# Replacements in an antibody Fv against a Domibacillus thioredoxin family protein

The target is a thioredoxin family protein from Domibacillus: MKTVESILEYTAKPKSALYVYTSMCGTCQVAGKMLDVVEAMNTDVPLQRININYYEEIAHRFEIESVPCLLLFEQSVLKKKIYAFQSVPYIYEEIRSL

The starting Fv, with its heavy (H:) and light (L:) chains each numbered sequentially: VH: EVKLHQSGAELVNPGASVKISCKAPGYAFTSFDMEWVKQRPGHGLEWIGEINPQDGFTNYNEKFKDKATFTADTSSNTAYMQLSSLTSDDSAVYYCAKGSMLYWGQGTTVTVSS VL: DIELTQSPSSMYASLGERVTITCKASQDILNLLNWFQQKPGKSPKTLIYHTTLLADGVPSRFSGSGSGQDYSLIISSLEFEDMGIYYCLQFYSDSYTFGGGTKLELK

Co-folded model of the target and the binder:
Amino acid sequence: MKTVESILEYTAKPKSALYVYTSMCGTCQVAGKMLDVVEAMNTDVPLQRININYYEEIAHRFEIESVPCLLLFEQSVLKKKIYAFQSVPYIYEEIRSL
Amino acid sequence: EVKLHQSGAELVNPGASVKISCKAPGYAFTSFDMEWVKQRPGHGLEWIGEINPQDGFTNYNEKFKDKATFTADTSSNTAYMQLSSLTSDDSAVYYCAKGSMLYWGQGTTVTVSS
Amino acid sequence: DIELTQSPSSMYASLGERVTITCKASQDILNLLNWFQQKPGKSPKTLIYHTTLLADGVPSRFSGSGSGQDYSLIISSLEFEDMGIYYCLQFYSDSYTFGGGTKLELK
């Protein structure tokens, strides 16, 4: 998944999660590690991760105000933006219940 | 589950360099950082550092920043760790890992001859 | 760096005994802690991830608990195959650290 077009195609799936981060972000490191656990728990919702520095158009399109950010989509419709990850159980439930 | 396969054992001379490979499934290679771990007998497990295969960003344990260099090749789904200026202290088993250490490679033994 | 102090450093236990190994972190690590078992000549095997989650293929006699700074690995009834060295790992910070290990031997 290397282009804005491929990212938008990904969000057209019945359900999808898109994690947006930067490399120089301490809170992104913790959030990413929480998502490693969530992926191991298996939610049946695909998860993809993008470094916002290479996809600034995505930040504008979805009005992303800060990183880390988790975007939850249903058939191309942005259903939720999550900035406060709180805990693994919280994120797991948000993704699973999509 | 993510299965990691490492390159084979190495016997090398002091002062030389060695490059260890770690191959992951394509679906997982860019999703997680690749972690590198050292284990010497009697010294437990030591984290060397990590690389983000998607953008090449590296984070090294300060102890190893002048010893180890990480690279990643997304076309082959393979990460590499190069160890330079080898001494007997570098004789160890080296592991790669993914998913915040949930998934481990089988290990690569490096022996630096005396 | 976040320090992990494992206790005990080594122990002897009998078959069928309940075994508890502890890992204390120098700060809150938000349950971002794994447990591994390592047998001689083998790579580490993940037993527990995120404090309480049992990894695939791990017998149900293994369990984990804890929060904040205090974490435990529990073997409800020790079996012969459980000999080895046990490690905890924190992955909360950007500089991962392991506990010093606990060597478990049968009496």

All structures here are computer models, and every effect on binding is predicted from them rather than measured.

## H:G99Q

H:Gly99, in CDR-H3, only grazes target Asp36. Would a candidate with glutamine here be preferred over the starting design for engaging the target?

Prediction: Yes, it should bind better, and it becomes the running best.

H:Gln99 rests against Asp36 and hydrogen-bonds to its backbone, probably using space that glycine leaves empty. Nearby, target Arg49 loses its hydrogen bond to the H:Ser31 backbone but gains contact with H:Phe32.

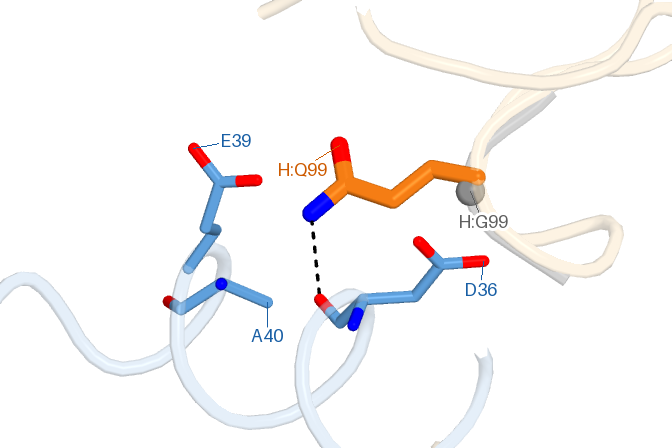
H:G99Q beside target Asp36, Glu39 and Ala40, with the old residue in gray, the new one in orange and target residues in blue. Dashes in these pictures mark polar contacts in a single prediction; the text follows the consensus of the predictions, so the two can differ.

## L:L53A/L:D94L

L:Leu53, in CDR-L2, lies against target Met41, while L:Asp94, in CDR-L3, brushes target Gln29 and Lys33. In which direction, if any, does binding move with alanine and leucine in their places?

Prediction: Sharply downward. The running best stays.

The candidate has no reliable modelled placement, so its contacts are unknown. Shortening L:Leu53 may remove nonpolar cover from Met41, but either replacement could contribute.

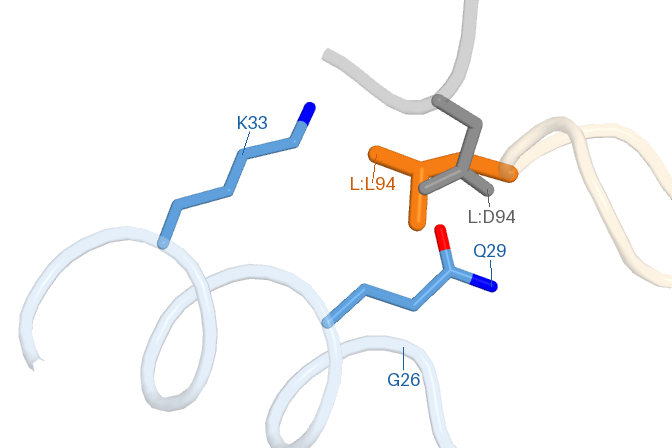
L:D94L with target Gly26, Gln29 and Lys33.

## H:S31P/H:F57M

H:Ser31, in CDR-H1, just reaches target Arg49, and H:Phe57, in CDR-H2, sits on the target loop residues Ser23 and Met24. Could proline and methionine here weaken the interaction?

Prediction: Yes, they likely weaken it greatly, and neither is kept.

No dependable pose emerges. A flexible methionine may cover the loop less well than a flat ring, or proline may distort CDR-H1; this pair cannot distinguish the two.

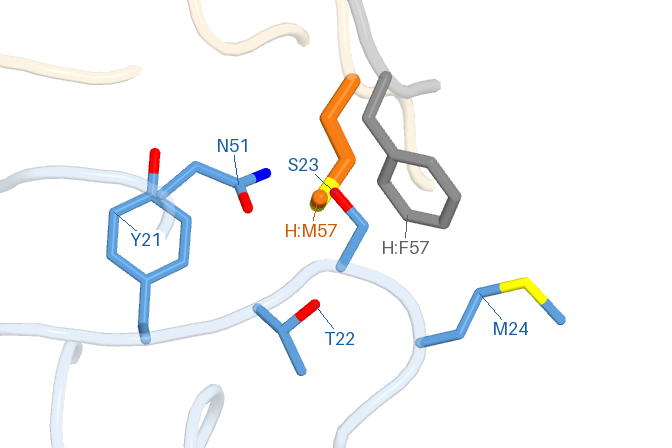
H:F57M, superimposed on the earlier design's pose, with target Tyr21, Ser23, Met24 and Asn51.

## H:F32H/L:Y96E

H:Phe32, in CDR-H1, contacts target Asp36, Glu39 and Arg49, and L:Tyr96, in CDR-L3, leans on target Lys33. Is the candidate with histidine and glutamate a stronger binder?

Prediction: Yes, it is computed to be stronger. Both replacements join the running best.

H:His32 hydrogen-bonds to Glu39, and L:Glu96 forms a salt bridge with Lys33. Elsewhere, H:Glu50 gains a hydrogen bond to target Gln29, and L:Leu32 meets target Met34. These charged helix residues seem better served by polar partners than by aromatic packing, although neither replacement can take the credit alone.

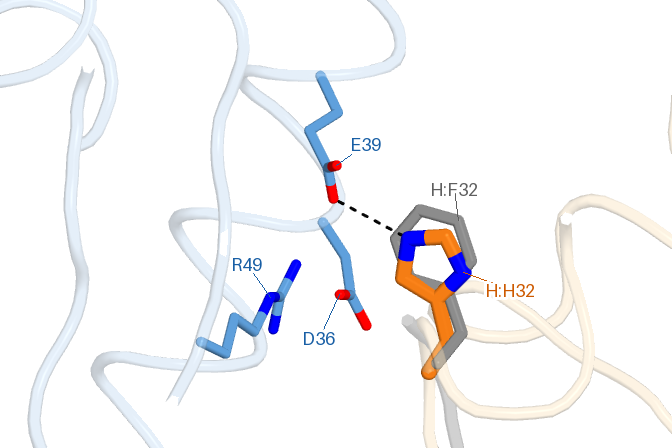
H:F32H with target Asp36, Glu39 and Arg49.

## H:S100N/L:Y92K

H:Ser100, in CDR-H3, hydrogen-bonds to target Asp36 through both backbone and side chain. L:Tyr92, in CDR-L3, skims target Val30. Would asparagine and lysine here be preferred over the running best?

Prediction: No, the running best is expected to bind far better and is retained.

The model cannot place this candidate with confidence. Asparagine may be too large to reproduce serine's close fit to Asp36, and lysine would bring charge near a nonpolar valine.

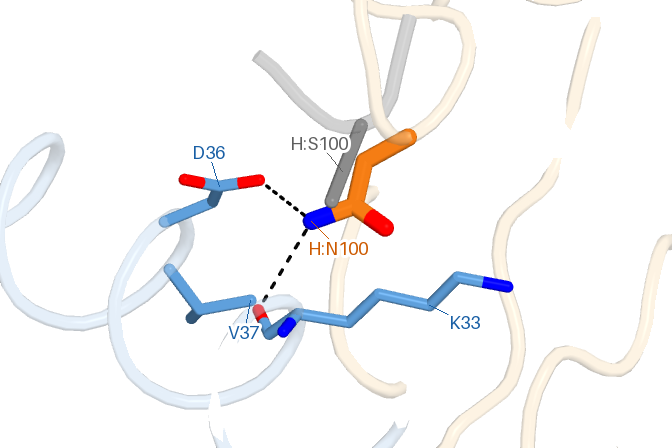
H:S100N with target Lys33, Asp36 and Val37.

## L:L32F/L:D94A

L:Leu32, in CDR-L1, contacts target Met34, and L:Asp94 now rests on target Gln29. Which way, if at all, does binding shift with phenylalanine and alanine?

Prediction: Downward. Modelled binding deteriorates, and the pair is dropped.

L:Phe32 still meets Met34, but L:Ala94 only brushes Gln29 and Lys33. The hydrogen bonds from H:Glu50 to Gln29 and from the H:Ser100 backbone to target Asp36 disappear. Such heavy-chain losses suggest that the light-chain changes alter how the whole Fv sits.

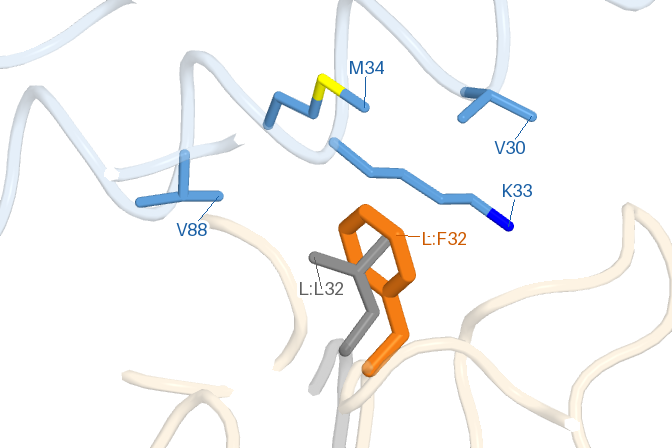
L:L32F with target Val30, Lys33, Met34 and Val88.

## L:D94N

L:Asp94, lying against target Gln29, becomes asparagine, which has a similar shape but no charge. Could this weaken the interaction?

Prediction: Unlikely; it should stay similar. The running best keeps its aspartate.

L:Asn94 holds the contact and adds a hydrogen bond to Gln29, while H:Glu50 loses its own bond to that residue. Gln29 appears simply to change partners, which would explain why a new hydrogen bond brings no net gain.

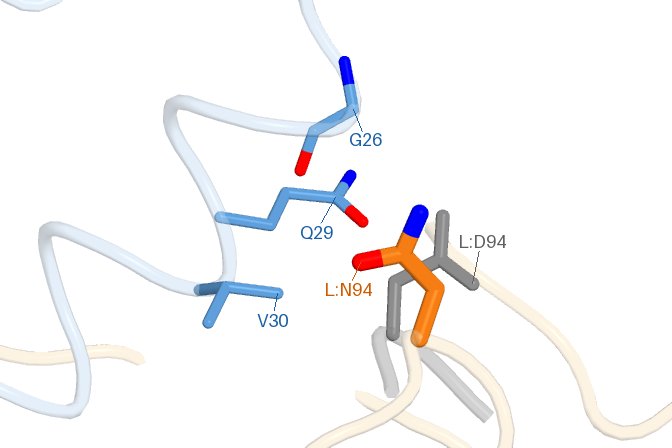
L:D94N with target Gly26, Gln29 and Val30.

## H:S100N/L:L32H

H:Ser100 holds target Asp36 by hydrogen bonding, and L:Leu32 sits against target Met34. Is a candidate with asparagine and histidine at these positions a stronger binder?

Prediction: No, it is expected to be much weaker and is set aside.

There is no trustworthy pose to inspect. Both candidates carrying H:S100N fare very poorly, which casts suspicion on it, but it is never tested alone. A polar histidine may also suit Met34 less well than leucine does.

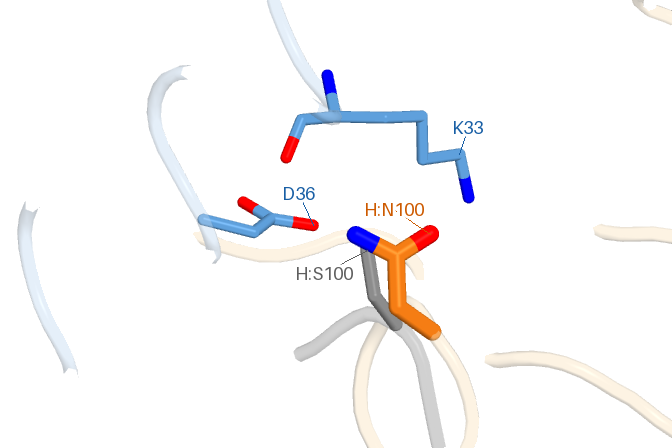
H:S100N, superimposed on the earlier design's pose, with target Lys33 and Asp36.

## H:D55G/H:N59L

In CDR-H2, H:Asp55 hydrogen-bonds to target Ser23 and Asn51, while H:Asn59 scarcely reaches target Gln29. What is the direction of any change in binding with glycine and leucine?

Prediction: Steeply downward, so the running best stands.

H:Gly55 makes only glancing contact with target Tyr54, H:Leu59 remains marginal at Gln29, and L:Leu32 leaves target Met34. The likeliest cost is the missing carboxylate, which accepts hydrogen bonds from the target's hydroxyl and amide, though the leucine may contribute.

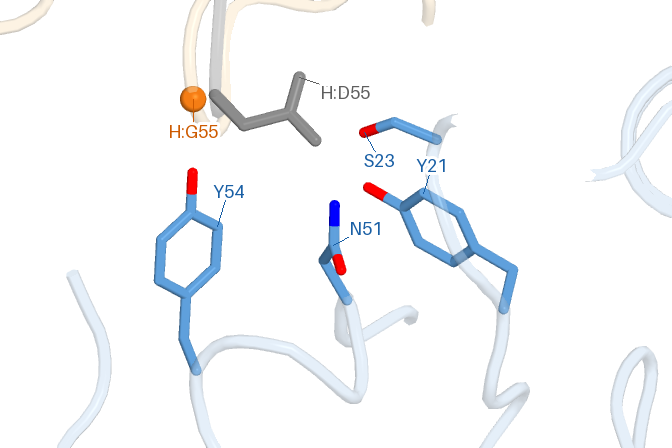
H:D55G with target Tyr21, Ser23, Asn51 and Tyr54.

## L:L53V/L:Y92V

L:Leu53 covers target Met41, and L:Tyr92 lightly touches target Val30. Could valine at both positions weaken the interaction?

Prediction: Yes, a large loss is expected. Neither valine is kept.

Both valines preserve those contacts, but L:Tyr49 loses its hydrogen bond to the target Ala40 backbone and L:His50 leaves target Val37. H:Asn59 gains a hydrogen bond to target Gln29, and H:Ser100 bonds to the target Lys33 backbone and presses on Asp36. The smaller side chains may unsettle the light chain's fit by more than these gains repay.

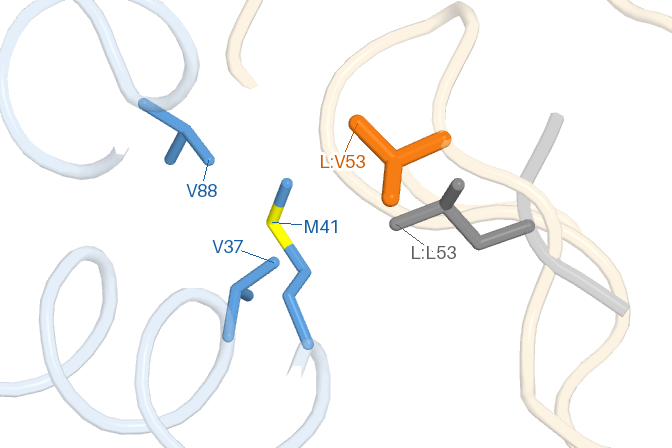
L:L53V with target Val37, Met41 and Val88.

## H:D33P/L:L53I

H:Asp33, in CDR-H1, lies at the fringe of target Gln29 and Lys33, and L:Leu53 contacts target Met41. Would proline and isoleucine be preferred here?

Prediction: No, the running best should bind better and remains in place.

H:Pro33 makes no lasting contact, while L:Ile53 reaches target Val88 as well as Met41. H:Glu50 and H:Asn59 gain contacts with Gln29, and H:Gln54 bonds to target Tyr21. However, L:His50 and L:Phe91 both leave target Val37, and L:Tyr49 loses its bond to target Ala40. The hold on this helix seems to matter more than the additions.

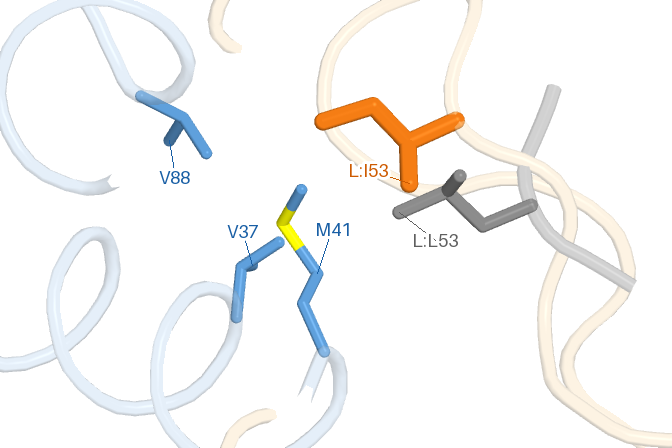
L:L53I with target Val37, Met41 and Val88.

## H:D33E/H:Q99N

H:Asp33 grazes target Gln29 and Lys33, and H:Gln99 lies along target Asp36, bonding to its backbone. Does lengthening the first side chain and shortening the second give a stronger binder?

Prediction: No, it is computed to be a far weaker one and is not carried forward.

The modelled placement is uncertain. Asparagine keeps the amide but may fall short of the Asp36 backbone, although the glutamate could share the blame.

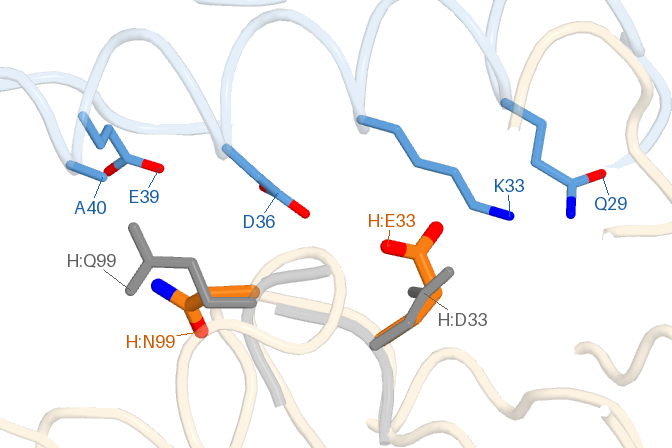
H:D33E/H:Q99N with target Gln29, Lys33, Asp36, Glu39 and Ala40.

## H:D33E/L:Y49P

H:Asp33 has only faint contact with target Gln29 and Lys33. The framework residue L:Tyr49 covers target Val37 and Ala40 and hydrogen-bonds to the Ala40 backbone. Which way, if any, do glutamate and proline move binding?

Prediction: Downward. The running best is unchanged.

H:Glu33 just reaches Lys33, and L:Pro49 keeps only Val37, which L:His50 and L:Phe91 both lose. Gln29 trades H:Glu50 for H:Asn59 as its partner, H:Ser100 bonds to the Lys33 backbone, and L:Asp94 meets target Gly26. Thinner coverage of Val37 and Ala40 is again a plausible cause.

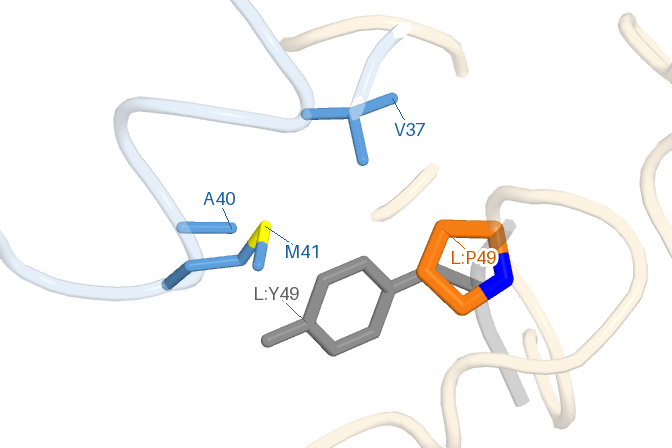
L:Y49P with target Val37, Ala40 and Met41.

## L:L33F/L:T51A

Neither L:Leu33, in CDR-L1, nor L:Thr51, in CDR-L2, makes sustained contact with the target. Could phenylalanine and alanine here weaken the interaction?

Prediction: Unlikely; they should strengthen it. This candidate becomes the running best.

The new residues make no sustained contact either. L:Tyr92 settles onto target Val30, and H:Glu50 loses its hydrogen bond to target Gln29, changes that do not clearly explain the result. The pair may act indirectly, adjusting the loops that present L:Leu32 and L:His50.

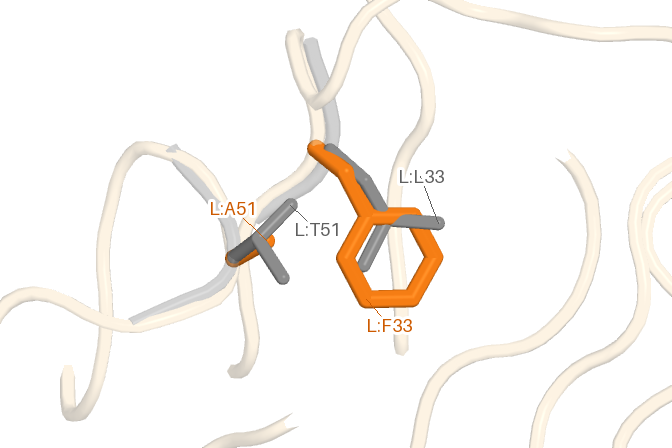
L:L33F/L:T51A, with no target residue near enough to be drawn.

## H:S31N/L:H50I

H:Ser31 brushes target Arg49, and L:His50, in CDR-L2, spans target Val37 and Val88. Is the candidate with asparagine and isoleucine a stronger binder?

Prediction: No, it is modelled as weaker, and both replacements are dropped.

H:Asn31 stays marginal, while L:Ile50 keeps both valines and adds target Pro89. H:Ser100 and L:Glu96 gain contacts with target Lys33, as does L:Asp94 with Gln29. Yet H:Glu35 loses a salt bridge to Lys33, L:Phe91 leaves Val37, and L:Tyr92 leaves target Val30. These losses probably outweigh the extra nonpolar contact.

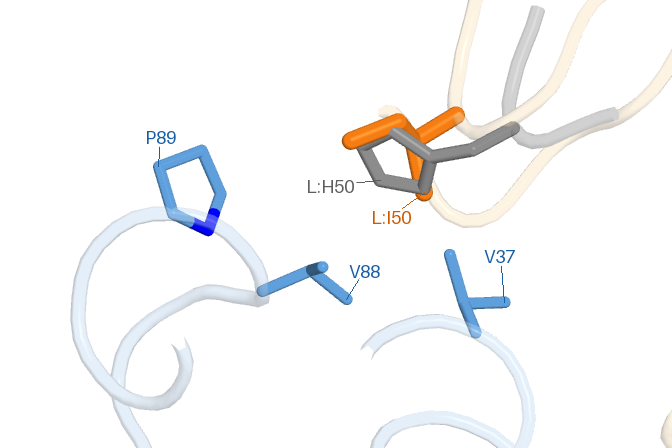
L:H50I with target Val37, Val88 and Pro89.

## L:L53D

L:Leu53, resting on target Met41, becomes aspartate. Would this candidate be preferred over the running best?

Prediction: No, the running best is expected to bind far better and keeps its leucine.

No convincing pose is found, but here the loss belongs to a single replacement. A carboxylate is costly to bury against methionine. Since candidates with alanine, valine and isoleucine here also lose, each alongside another replacement, leucine's shape may matter as well as its nonpolar character.

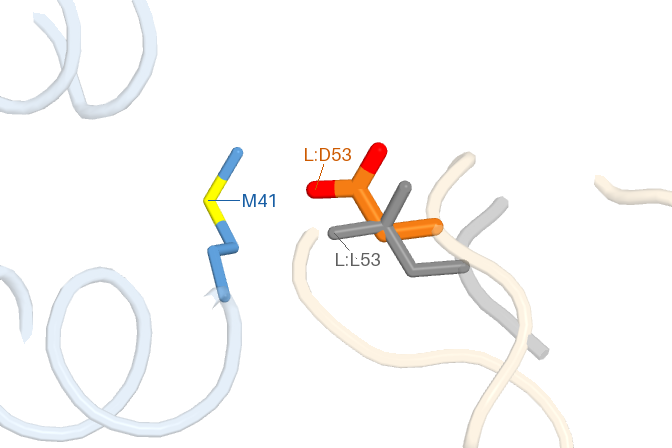
L:L53D with target Met41.

## The design with H:F32H/H:G99Q/L:L33F/L:T51A/L:Y96E

The overall best has a confidently modelled interface and is predicted to bind far better than the starting design: VH: EVKLHQSGAELVNPGASVKISCKAPGYAFTSHDMEWVKQRPGHGLEWIGEINPQDGFTNYNEKFKDKATFTADTSSNTAYMQLSSLTSDDSAVYYCAKQSMLYWGQGTTVTVSS VL: DIELTQSPSSMYASLGERVTITCKASQDILNLFNWFQQKPGKSPKTLIYHATLLADGVPSRFSGSGSGQDYSLIISSLEFEDMGIYYCLQFYSDSETFGGGTKLELK

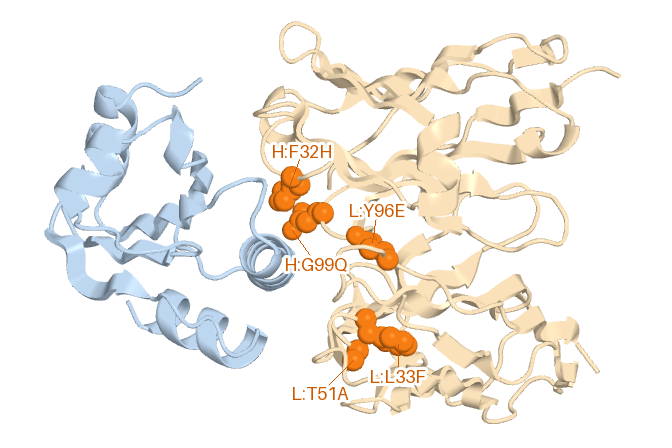
The whole final complex, with the target in pale blue, the binder in pale orange and side chains that differ from the start as orange spheres.

What does this target want from a binder? Along its charged helix surface, the predictions favor polar side chains of matching charge and reach. Target Lys33 takes salt bridges from H:Glu35, H:Glu50 and L:Glu96. Target Asp36 is held by the long amide of H:Gln99 and the compact H:Ser100, and target Glu39 by H:His32. In CDR-H2, H:Asn52 bonds to target Tyr21 and H:Asp55 to target Ser23 and Asn51, while the H:Phe57 ring covers Ser23 and Met24.

On the target's nonpolar patch, the predictions favor leucines and rings: L:Leu32 on Met34, L:Leu53 on Met41, L:Tyr92 on Val30, and L:Tyr49, L:His50 and L:Phe91 around Val37, with L:Tyr49 also bonding to the Ala40 backbone. Away from the target, L:Phe33 and L:Ala51 are favored as a pair, while at the interface L:Asp94 tolerates asparagine.

The predictions argue against negative charge at L:Leu53 and, less directly because those replacements come in pairs, against resizing H:Gln99 or H:Ser100 or removing the H:Asp55 carboxylate or H:Phe57 ring. They also disfavor new contacts gained at the expense of the packing around target Val37.